# Binding a serine- and threonine-rich face of a Big-1 domain

How do you grip a surface that offers so little to bury? This site on a Big-1 domain-containing protein from Enterobacteriaceae consists mostly of serine, threonine and glycine. Their hydroxyls and exposed backbone are comfortable in water, so a binder has to replace the hydrogen bonds it displaces.

Target sequence: MEKTFHLQQIHCGRADQTHWHRNCRTARKVSLSADKTSVTADGTDSVTFSVKVTKDDAPVSGAAISWVTSGGVLSSESTLTGSAGGSTVKLTSEEAGEFTVTATVDGVGVTSEKITFAPAGA

Starting 66-residue minibinder: LSMMIDQADRLGDMALASGEEDDINQIIDNMNMLQMMVQNSGDKKLMRKFNAMLKRFIAKLARVRS

Modelled complex:
């Protein structure tokens, strides 16, 4: 079951009302999704997070994504989007808890919903 | 896969040195394909090796594009 936590993060500059919307059509759209919302904290069960970066519905290639988590271990701290505009990481943990993952592109962050890592044999 | 990571590292350095955007985009796509293969392998040692290589490449790319 796939869940989409944030559909988009629009980076439109706004100086005042006379400049509102001037650059809105050029803003990048960042989507973050996860394939699971609950897994076991055994260090091997993982959640795959996917990001998609588009501009005017066209994929953005070569964008650097910074990944940060509130807990657990990410498979990578930094990734690059490919020709499809996408990138993925995996999150695992040996510690039980509820963690979130933030993907940052051009200084704009998108944060996931809480991912539950249940204690093994709880 | 280990040799593929080594090759991608060398090709990435060459692409950045050349400065050709088409070469850089090609290596980025190759690295993303390799990333998926390594992630699916479940081999944590290979994943650490790939991440170190990618981190170096991203840092170098950011310096070139700055």
């Amino acid at each position: 079951m796939e869940k989409t936590f944030h559909l988009q993060q629009i980076h439109c500059g706004r100086a005042d009302q006379t400049h509102w919307h001037r650059n809105c059509r050029t803003a990048r759209k960042v989507s973050l999704s996860a394939d699971k919302t609950s897994v076991t904290a055994d260090g091997t069960d993982s959640v795959t997070f996917s990001v998609k970066v588009t501009k005017d519905d066209a994929p953005v290639s070569g964008a650097a994504i910074s990944w940060v988590t509130s807990g657990g271990v990410l498979s990578s701290e930094s990734t690059l989007t490919g020709s499809a505009g996408g990138s993925t990481v995996k999150l695992t943990s040996e510690e039980a808890g509820e963690f979130t993952v933030t993907a940052t592109v051009d200084g704009v962050g998108v944060t996931s919903e809480k991912i539950t890592f249940a204690p093994a044999g709880a | 896969l280990s040799m593929m990571i080594d090759q991608a590292d060398r090709l990435g350095d060459m692409a950045l040195a050349s400065g050709e955007e088409d070469d850089i985009n090609q290596i980025i796509d190759n690295m993303n394909m390799l990333q998926m293969m390594v992630q699916n392998s479940g081999d944590k040692k290979l994943m650490r090796k790939f991440n170190a290589m990618l981190k170096r490449f991203i840092a170098k790319l950011a310096r070139v594009r700055s």

Every structure and binding outcome here was computed rather than measured.

Initially, binder Ile28, Phe57, Ile58 and Leu61 gathered around target Leu80. Binder Asp29, Asn32 and Gln39 in helix 2 and Asn51 in helix 3 supplied hydrogen bonds, while binder Lys55 paired with target Glu77. Each variant was built on the running best, and its mutations were carried forward only if it ranked higher.

## 1. Gln35Leu

Gln35Leu had no expected effect on affinity. In binder helix 2, glutamine had only grazed target Ser76, Thr79, Ser87 and Thr88, and leucine was similarly peripheral. There was apparently little to lose or gain, and the starting design stayed.

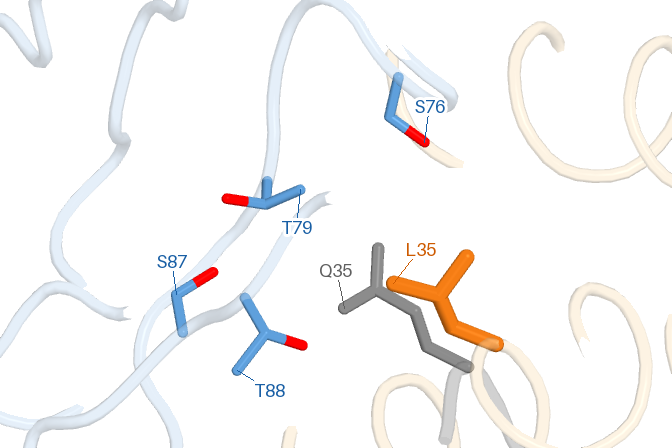
Gln35Leu, with the old side chain in gray, the new one in orange, and target Ser76, Thr79, Ser87 and Thr88 in blue. Here and below, any dashes link polar atoms that lie close in one sampled model; the discussion ignores those that don't recur across predictions.

## 2. Leu54Arg

The Leu54Arg variant's predicted affinity was higher, making it the running best. Leucine in binder helix 3 had merely brushed the surface, whereas arginine hydrogen-bonded to target Ser76 and the Ser78 backbone and lay against Thr79. A long side chain with a polar tip plausibly suited this oxygen-rich patch.

Elsewhere, binder Asn25 gained a hydrogen bond to target Ser61, as did binder Gln35 to the target Thr88 backbone. Binder Met47 and Leu61 loosened their packing.

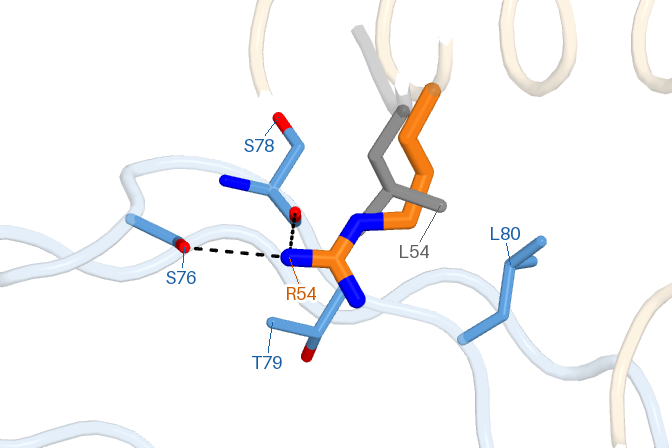
Leu54Arg beside target Ser76, Ser78, Thr79 and Leu80.

## 3. Asn40Asp and Ala52Arg

Carrying Asn40Asp and Ala52Arg, the binder matched the running best in modelled binding. Neither position, in helices 2 and 3 respectively, engaged the target steadily before or after, which probably explains why the new charges were tolerated.

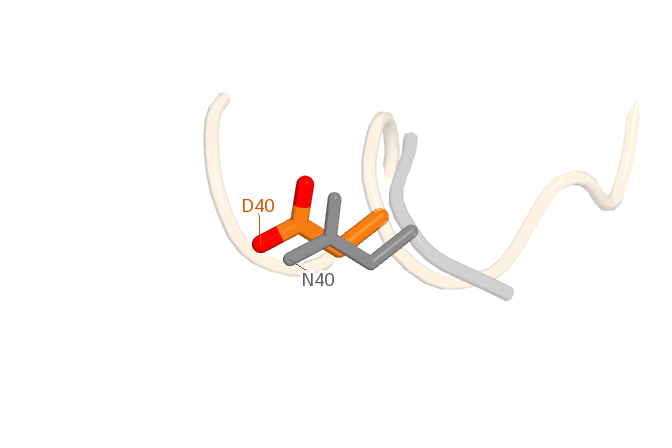
Asn40Asp, with no target residue near enough to draw.

## 4. Asp29Gly and Asn32His

With Asp29Gly and Asn32His, predicted binding deteriorated sharply. Binder Asp29 had hydrogen-bonded to the hydroxyl and backbone of target Ser83, and binder Asn32 to the target Leu80 backbone. The variant could not be placed reliably. Glycine lacks a bonding side chain and can weaken a helix, while histidine is bulkier than asparagine, so either could have been responsible.

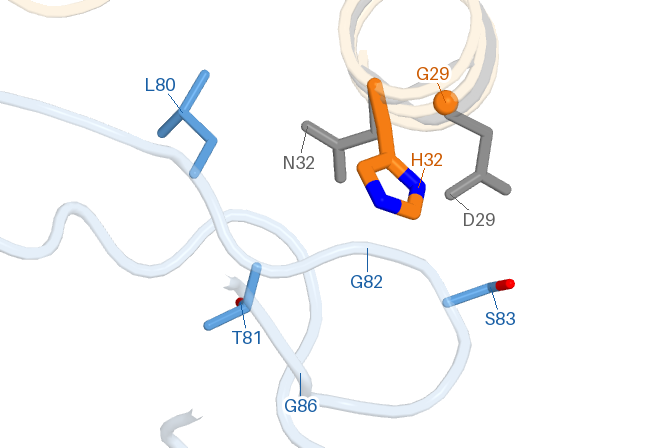
Asn32His and Asp29Gly laid onto the earlier pose, with target Leu80, Thr81, Gly82, Ser83 and Gly86.

## 5. Asp29Glu and Arg54Ala

The variant with Asp29Glu and Arg54Ala was expected to bind far less avidly than the running best. Glutamate preserved the bonds to target Ser83 and added packing against Gly82 and Ser83, but alanine gave up all of arginine's contacts. That suggests Arg54Ala was costly, although it was never tried alone.

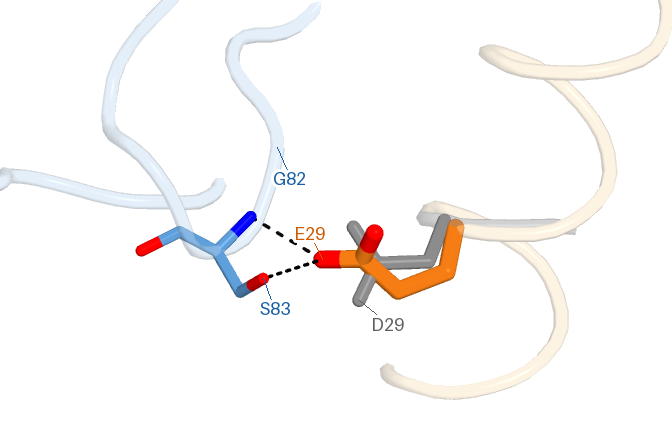
Asp29Glu beside target Gly82 and Ser83.

## 6. Asp22Gly

For Asp22Gly, computed affinity stayed level. This position in binder helix 2 had no lasting contact with the target in either form, and evidently tolerated even glycine.

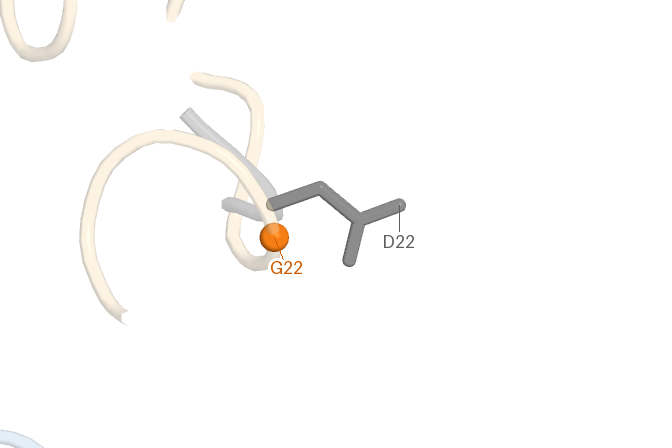
Asp22Gly, with no target residue within drawing range.

## 7. Asn32Gln

The predicted effect of Asn32Gln on affinity was detrimental. Glutamine retained asparagine's hydrogen bond to the target Leu80 backbone and also reached the Gly86 backbone. The contacts therefore don't explain the loss, though ordering a longer, more flexible side chain may have carried a cost.

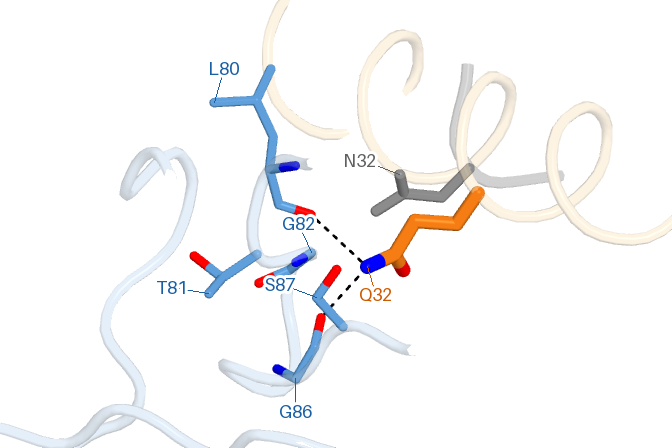
Asn32Gln beside target Leu80, Thr81, Gly82, Gly86 and Ser87.

## 8. Ile28Leu and Ile58Tyr

With Ile28Leu and Ile58Tyr, modelled affinity was much lower. Binder Leu28 still met target Leu80 and added Ser61 and Gly62. Binder Tyr58 also kept target Leu80, but traded Ser78 and Thr79 for Gly62, Ala63 and Ala64. The ring may have been too large for isoleucine's place along the strand, but the mutations' effects could not be separated.

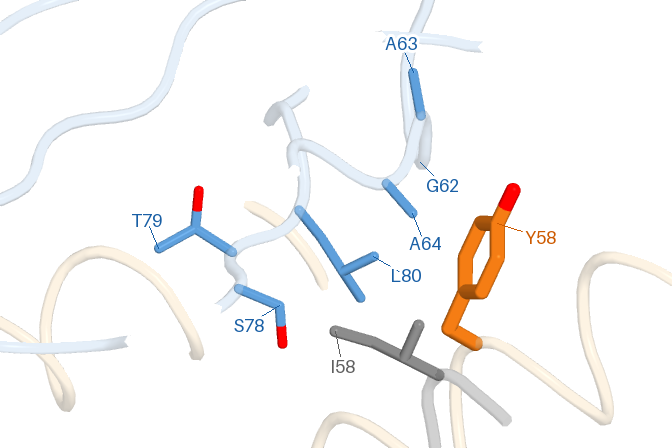
Ile58Tyr among target Gly62, Ala63, Ala64, Ser78, Thr79 and Leu80.

## 9. Arg54Ile

The binder carrying Arg54Ile underperformed the running best in predicted binding. Isoleucine only skimmed target Ser78 and Leu80, forfeiting arginine's hydrogen bonds and its packing against Thr79. A short hydrocarbon side chain seemed a poorer match here, as the original leucine had been.

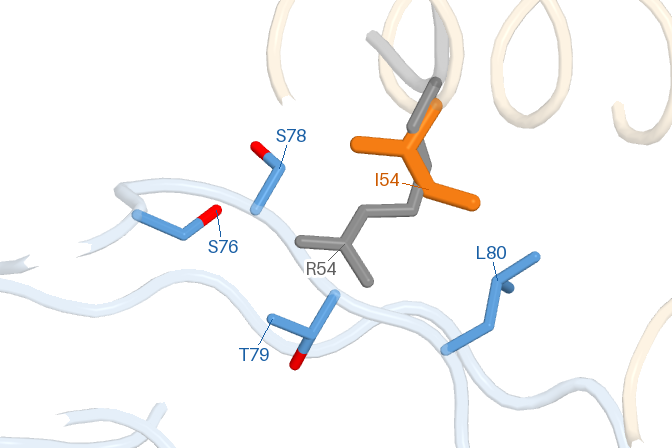
Arg54Ile beside target Ser76, Ser78, Thr79 and Leu80.

## 10. Asn51His and Lys55His

With Asn51His and Lys55His, computed binding worsened greatly. Binder Asn51 had hydrogen-bonded to target Ser76 and the Ser75 backbone, while binder Lys55 by now hardly reached target Glu77. No dependable pose emerged, leaving the new contacts unknown, though position 51 had more to lose.

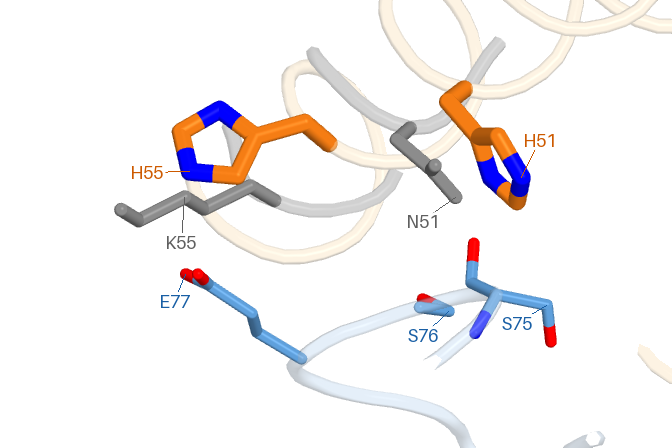
Asn51His and Lys55His with target Ser75, Ser76 and Glu77.

## 11. Met47Tyr and Leu61Trp

The Met47Tyr and Leu61Trp variant was predicted to bind much less avidly. Both helix 3 positions stayed marginal, binder residue 47 near target Ser75 and binder residue 61 near target Gly62 and Leu80. Binder Lys55 even regained its salt bridge to target Glu77. The larger rings bought no firm packing, but the contacts leave so large a drop unexplained.

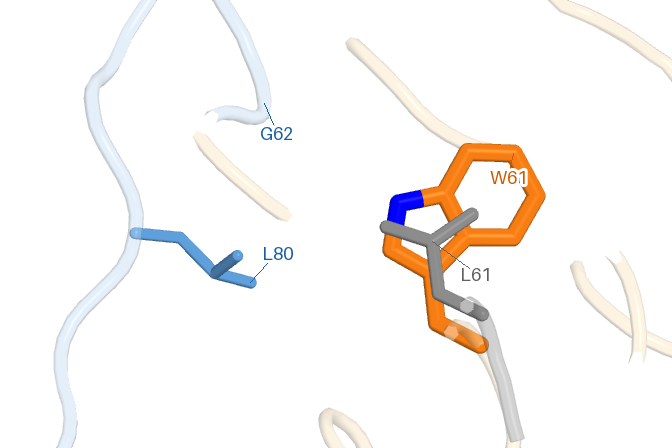
Leu61Trp beside target Gly62 and Leu80.

## 12. Asp29Pro and Leu61Met

For Asp29Pro with Leu61Met, expected affinity fell steeply, and the binder's placement became uncertain. Proline cannot reproduce aspartate's bonds to target Ser83 and tends to disrupt helices. That makes it the likelier cause, although the milder change at the lightly engaged binder position 61 may have contributed.

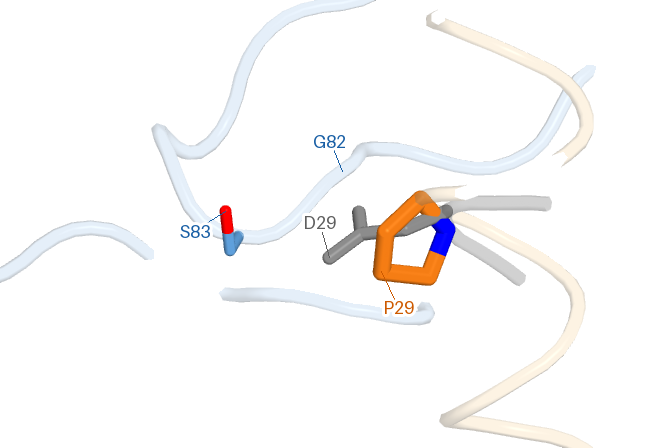
Asp29Pro with target Gly82 and Ser83.

## 13. Asn25Arg and Gln35Ile

Together, Asn25Arg and Gln35Ile were strongly detrimental to predicted affinity. They replaced the binder amides that had bonded to target Ser61 and the Thr88 backbone, and no trustworthy pose remained. Leucine had been tolerated at binder position 35, but that was before Gln35 acquired its hydrogen bond, so isoleucine cannot be assumed harmless.

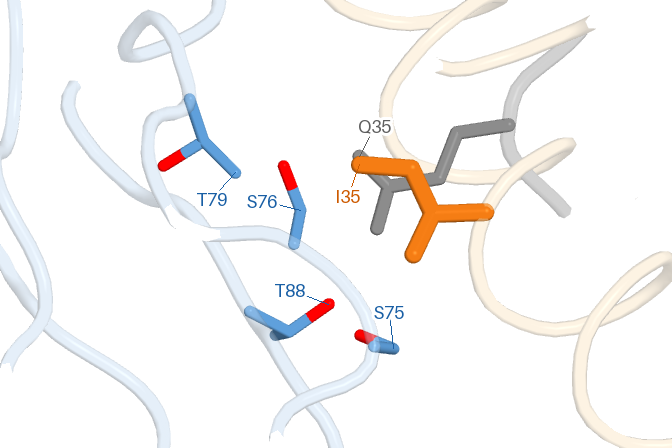
Gln35Ile with target Ser75, Ser76, Thr79 and Thr88.

## 14. Asn51Tyr

The Asn51Tyr variant's computed affinity was far lower than the running best's. Tyrosine abandoned asparagine's bonds to target Ser75 and Ser76 and rested against Ser78, and the pose shifted. Binder Gln35 and Arg54 now bonded to target Ser78, losing Thr88 and Ser76 respectively, while binder Phe57 came off target Leu80. The compact asparagine probably helped hold the whole interface in register.

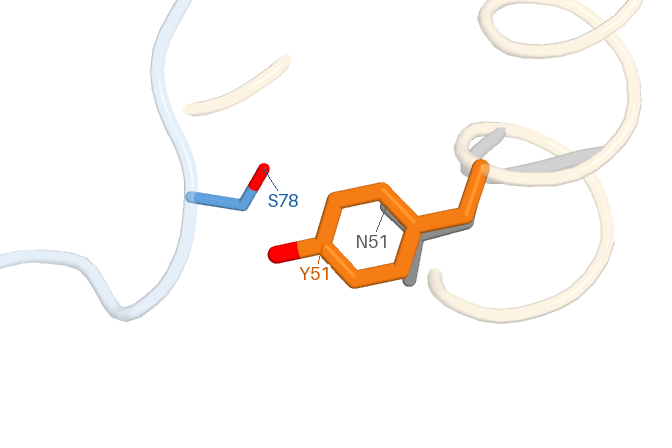
Asn51Tyr near target Ser78, with the old binder laid onto the new pose.

## 15. Arg54Asn

Carrying Arg54Asn, the binder fell far short of the running best in modelled binding. Asparagine kept the bond to the target Ser78 backbone but lost Ser76 and Thr79, suggesting that polarity without reach was insufficient. Why it fared worse than isoleucine isn't clear from the contacts.

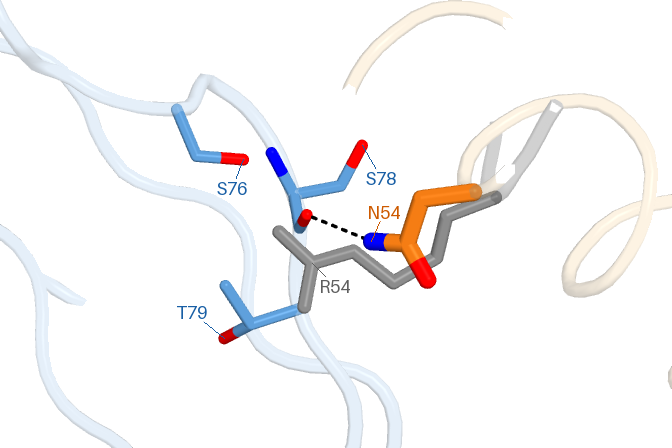
Arg54Asn beside target Ser76, Ser78 and Thr79.

## 16. Met4Leu and Arg54Ile

With Met4Leu and Arg54Ile, predicted binding deteriorated. Position 4 in binder helix 1 made no stable target contact either way, and Ile54 again only brushed target Ser78 and Leu80. The outcome resembled Arg54Ile alone, so Met4Leu probably mattered little.

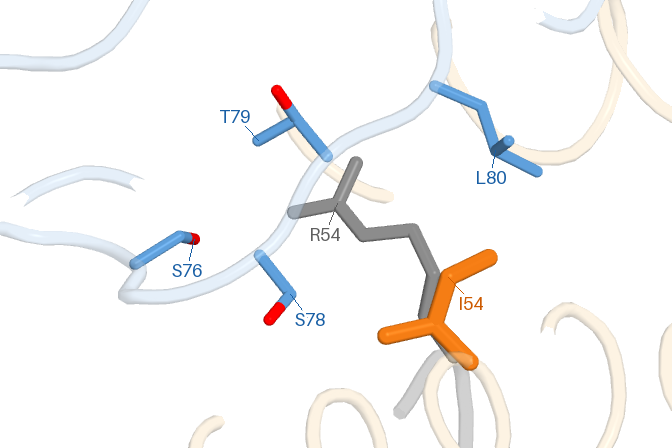
Arg54Ile near target Ser76, Ser78, Thr79 and Leu80.

## 17. Asp29Asn and Gln35Ala

The variant with Asp29Asn and Gln35Ala was expected to bind much more weakly. Despite its similar size, asparagine lost aspartate's hydrogen bonds to target Ser83, hinting that this loop prefers a carboxylate. Alanine also removed the bond to the target Thr88 backbone, so either loss could have mattered. A restored salt bridge from binder Lys55 to target Glu77 did not compensate.

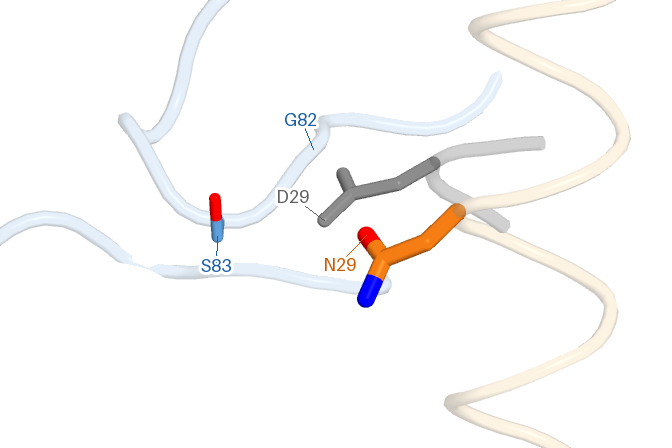
Asp29Asn beside target Gly82 and Ser83.

## 18. Asp29His and Lys55Arg

For Asp29His with Lys55Arg, computed affinity dropped sharply, and no reliable complex was obtained. Histidine removed the carboxylate that had held target Ser83, whereas arginine conserved the charge near target Glu77. Suspicion falls on binder position 29, although it was only ever mutated alongside another.

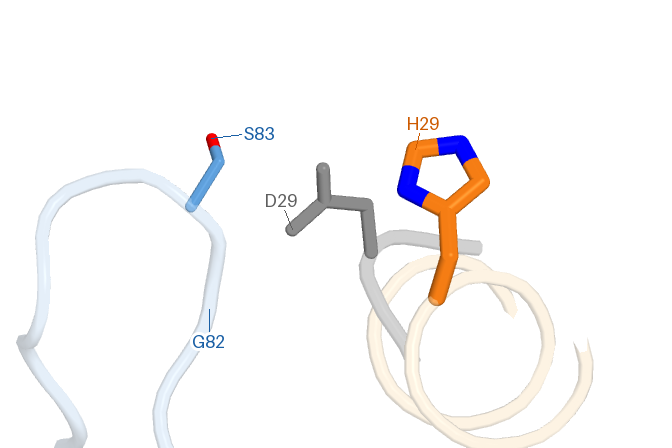
Asp29His with target Gly82 and Ser83.

## 19. Asp13Asn and Gln39Glu

Asp13Asn with Gln39Glu was strongly beneficial to predicted affinity, and both were carried forward. In the running best, binder Gln39 had only grazed target Ser75 and Lys90. Glutamate settled against both and hydrogen-bonded to Ser75, perhaps helped by the lysine's positive charge, though no salt bridge was seen. Position 13 in binder helix 1 had no steady contact before or after, so Gln39Glu is the more natural explanation, but no variant isolated it.

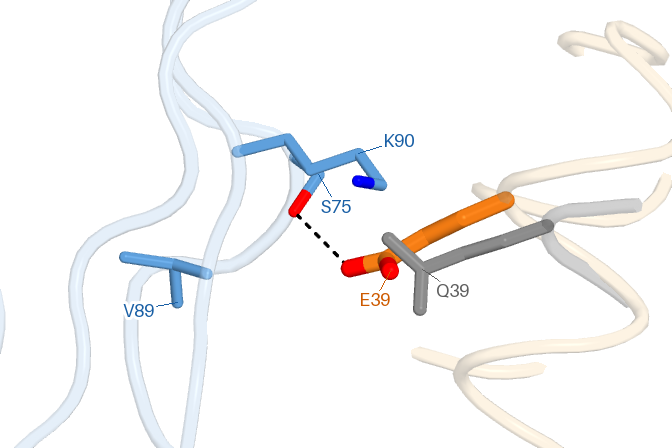
Gln39Glu beside target Ser75, Val89 and Lys90.

## The final design and what this target wants

The overall best combined Asp13Asn, Gln39Glu and Leu54Arg. It had a confidently modelled interface and was predicted to bind far better than the start.

Final sequence: LSMMIDQADRLGNMALASGEEDDINQIIDNMNMLQMMVENSGDKKLMRKFNAMRKRFIAKLARVRS

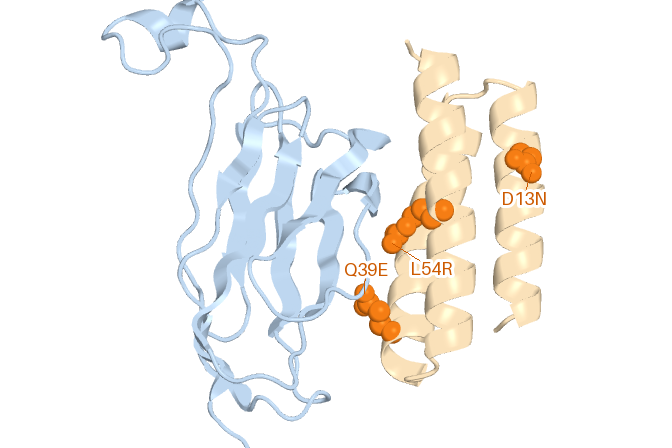
The final complex, with the target in pale blue, the binder in pale orange and side chains that differ from the start as orange spheres.

The predictions favor a compact hydrophobic cluster around target Leu80, formed by binder Ile28, Phe57, Ile58 and Leu61, supported by polar side chains of suitable length.

In binder helix 2, they favor a carboxylate at 29 for target Ser83, asparagine over glutamine at 32 for the target Leu80 backbone, and probably glutamate at 39 for target Ser75 and Lys90. Amides at binder positions 25 and 35 serve target Ser61 and Thr88. In helix 3, they favor a small asparagine at 51 for target Ser75 and Ser76, and arginine's long reach at 54 for target Ser76 and Thr79. The evidence is cleanest at 32, 51 and 54, each of which was mutated alone.

The predictions argue against shortening Arg54, lengthening Asn32 or putting a ring at binder position 51. Less certainly, because those mutations came in pairs, they also disfavor removing the carboxylate at 29 or adding large aromatics at 47, 58 and 61.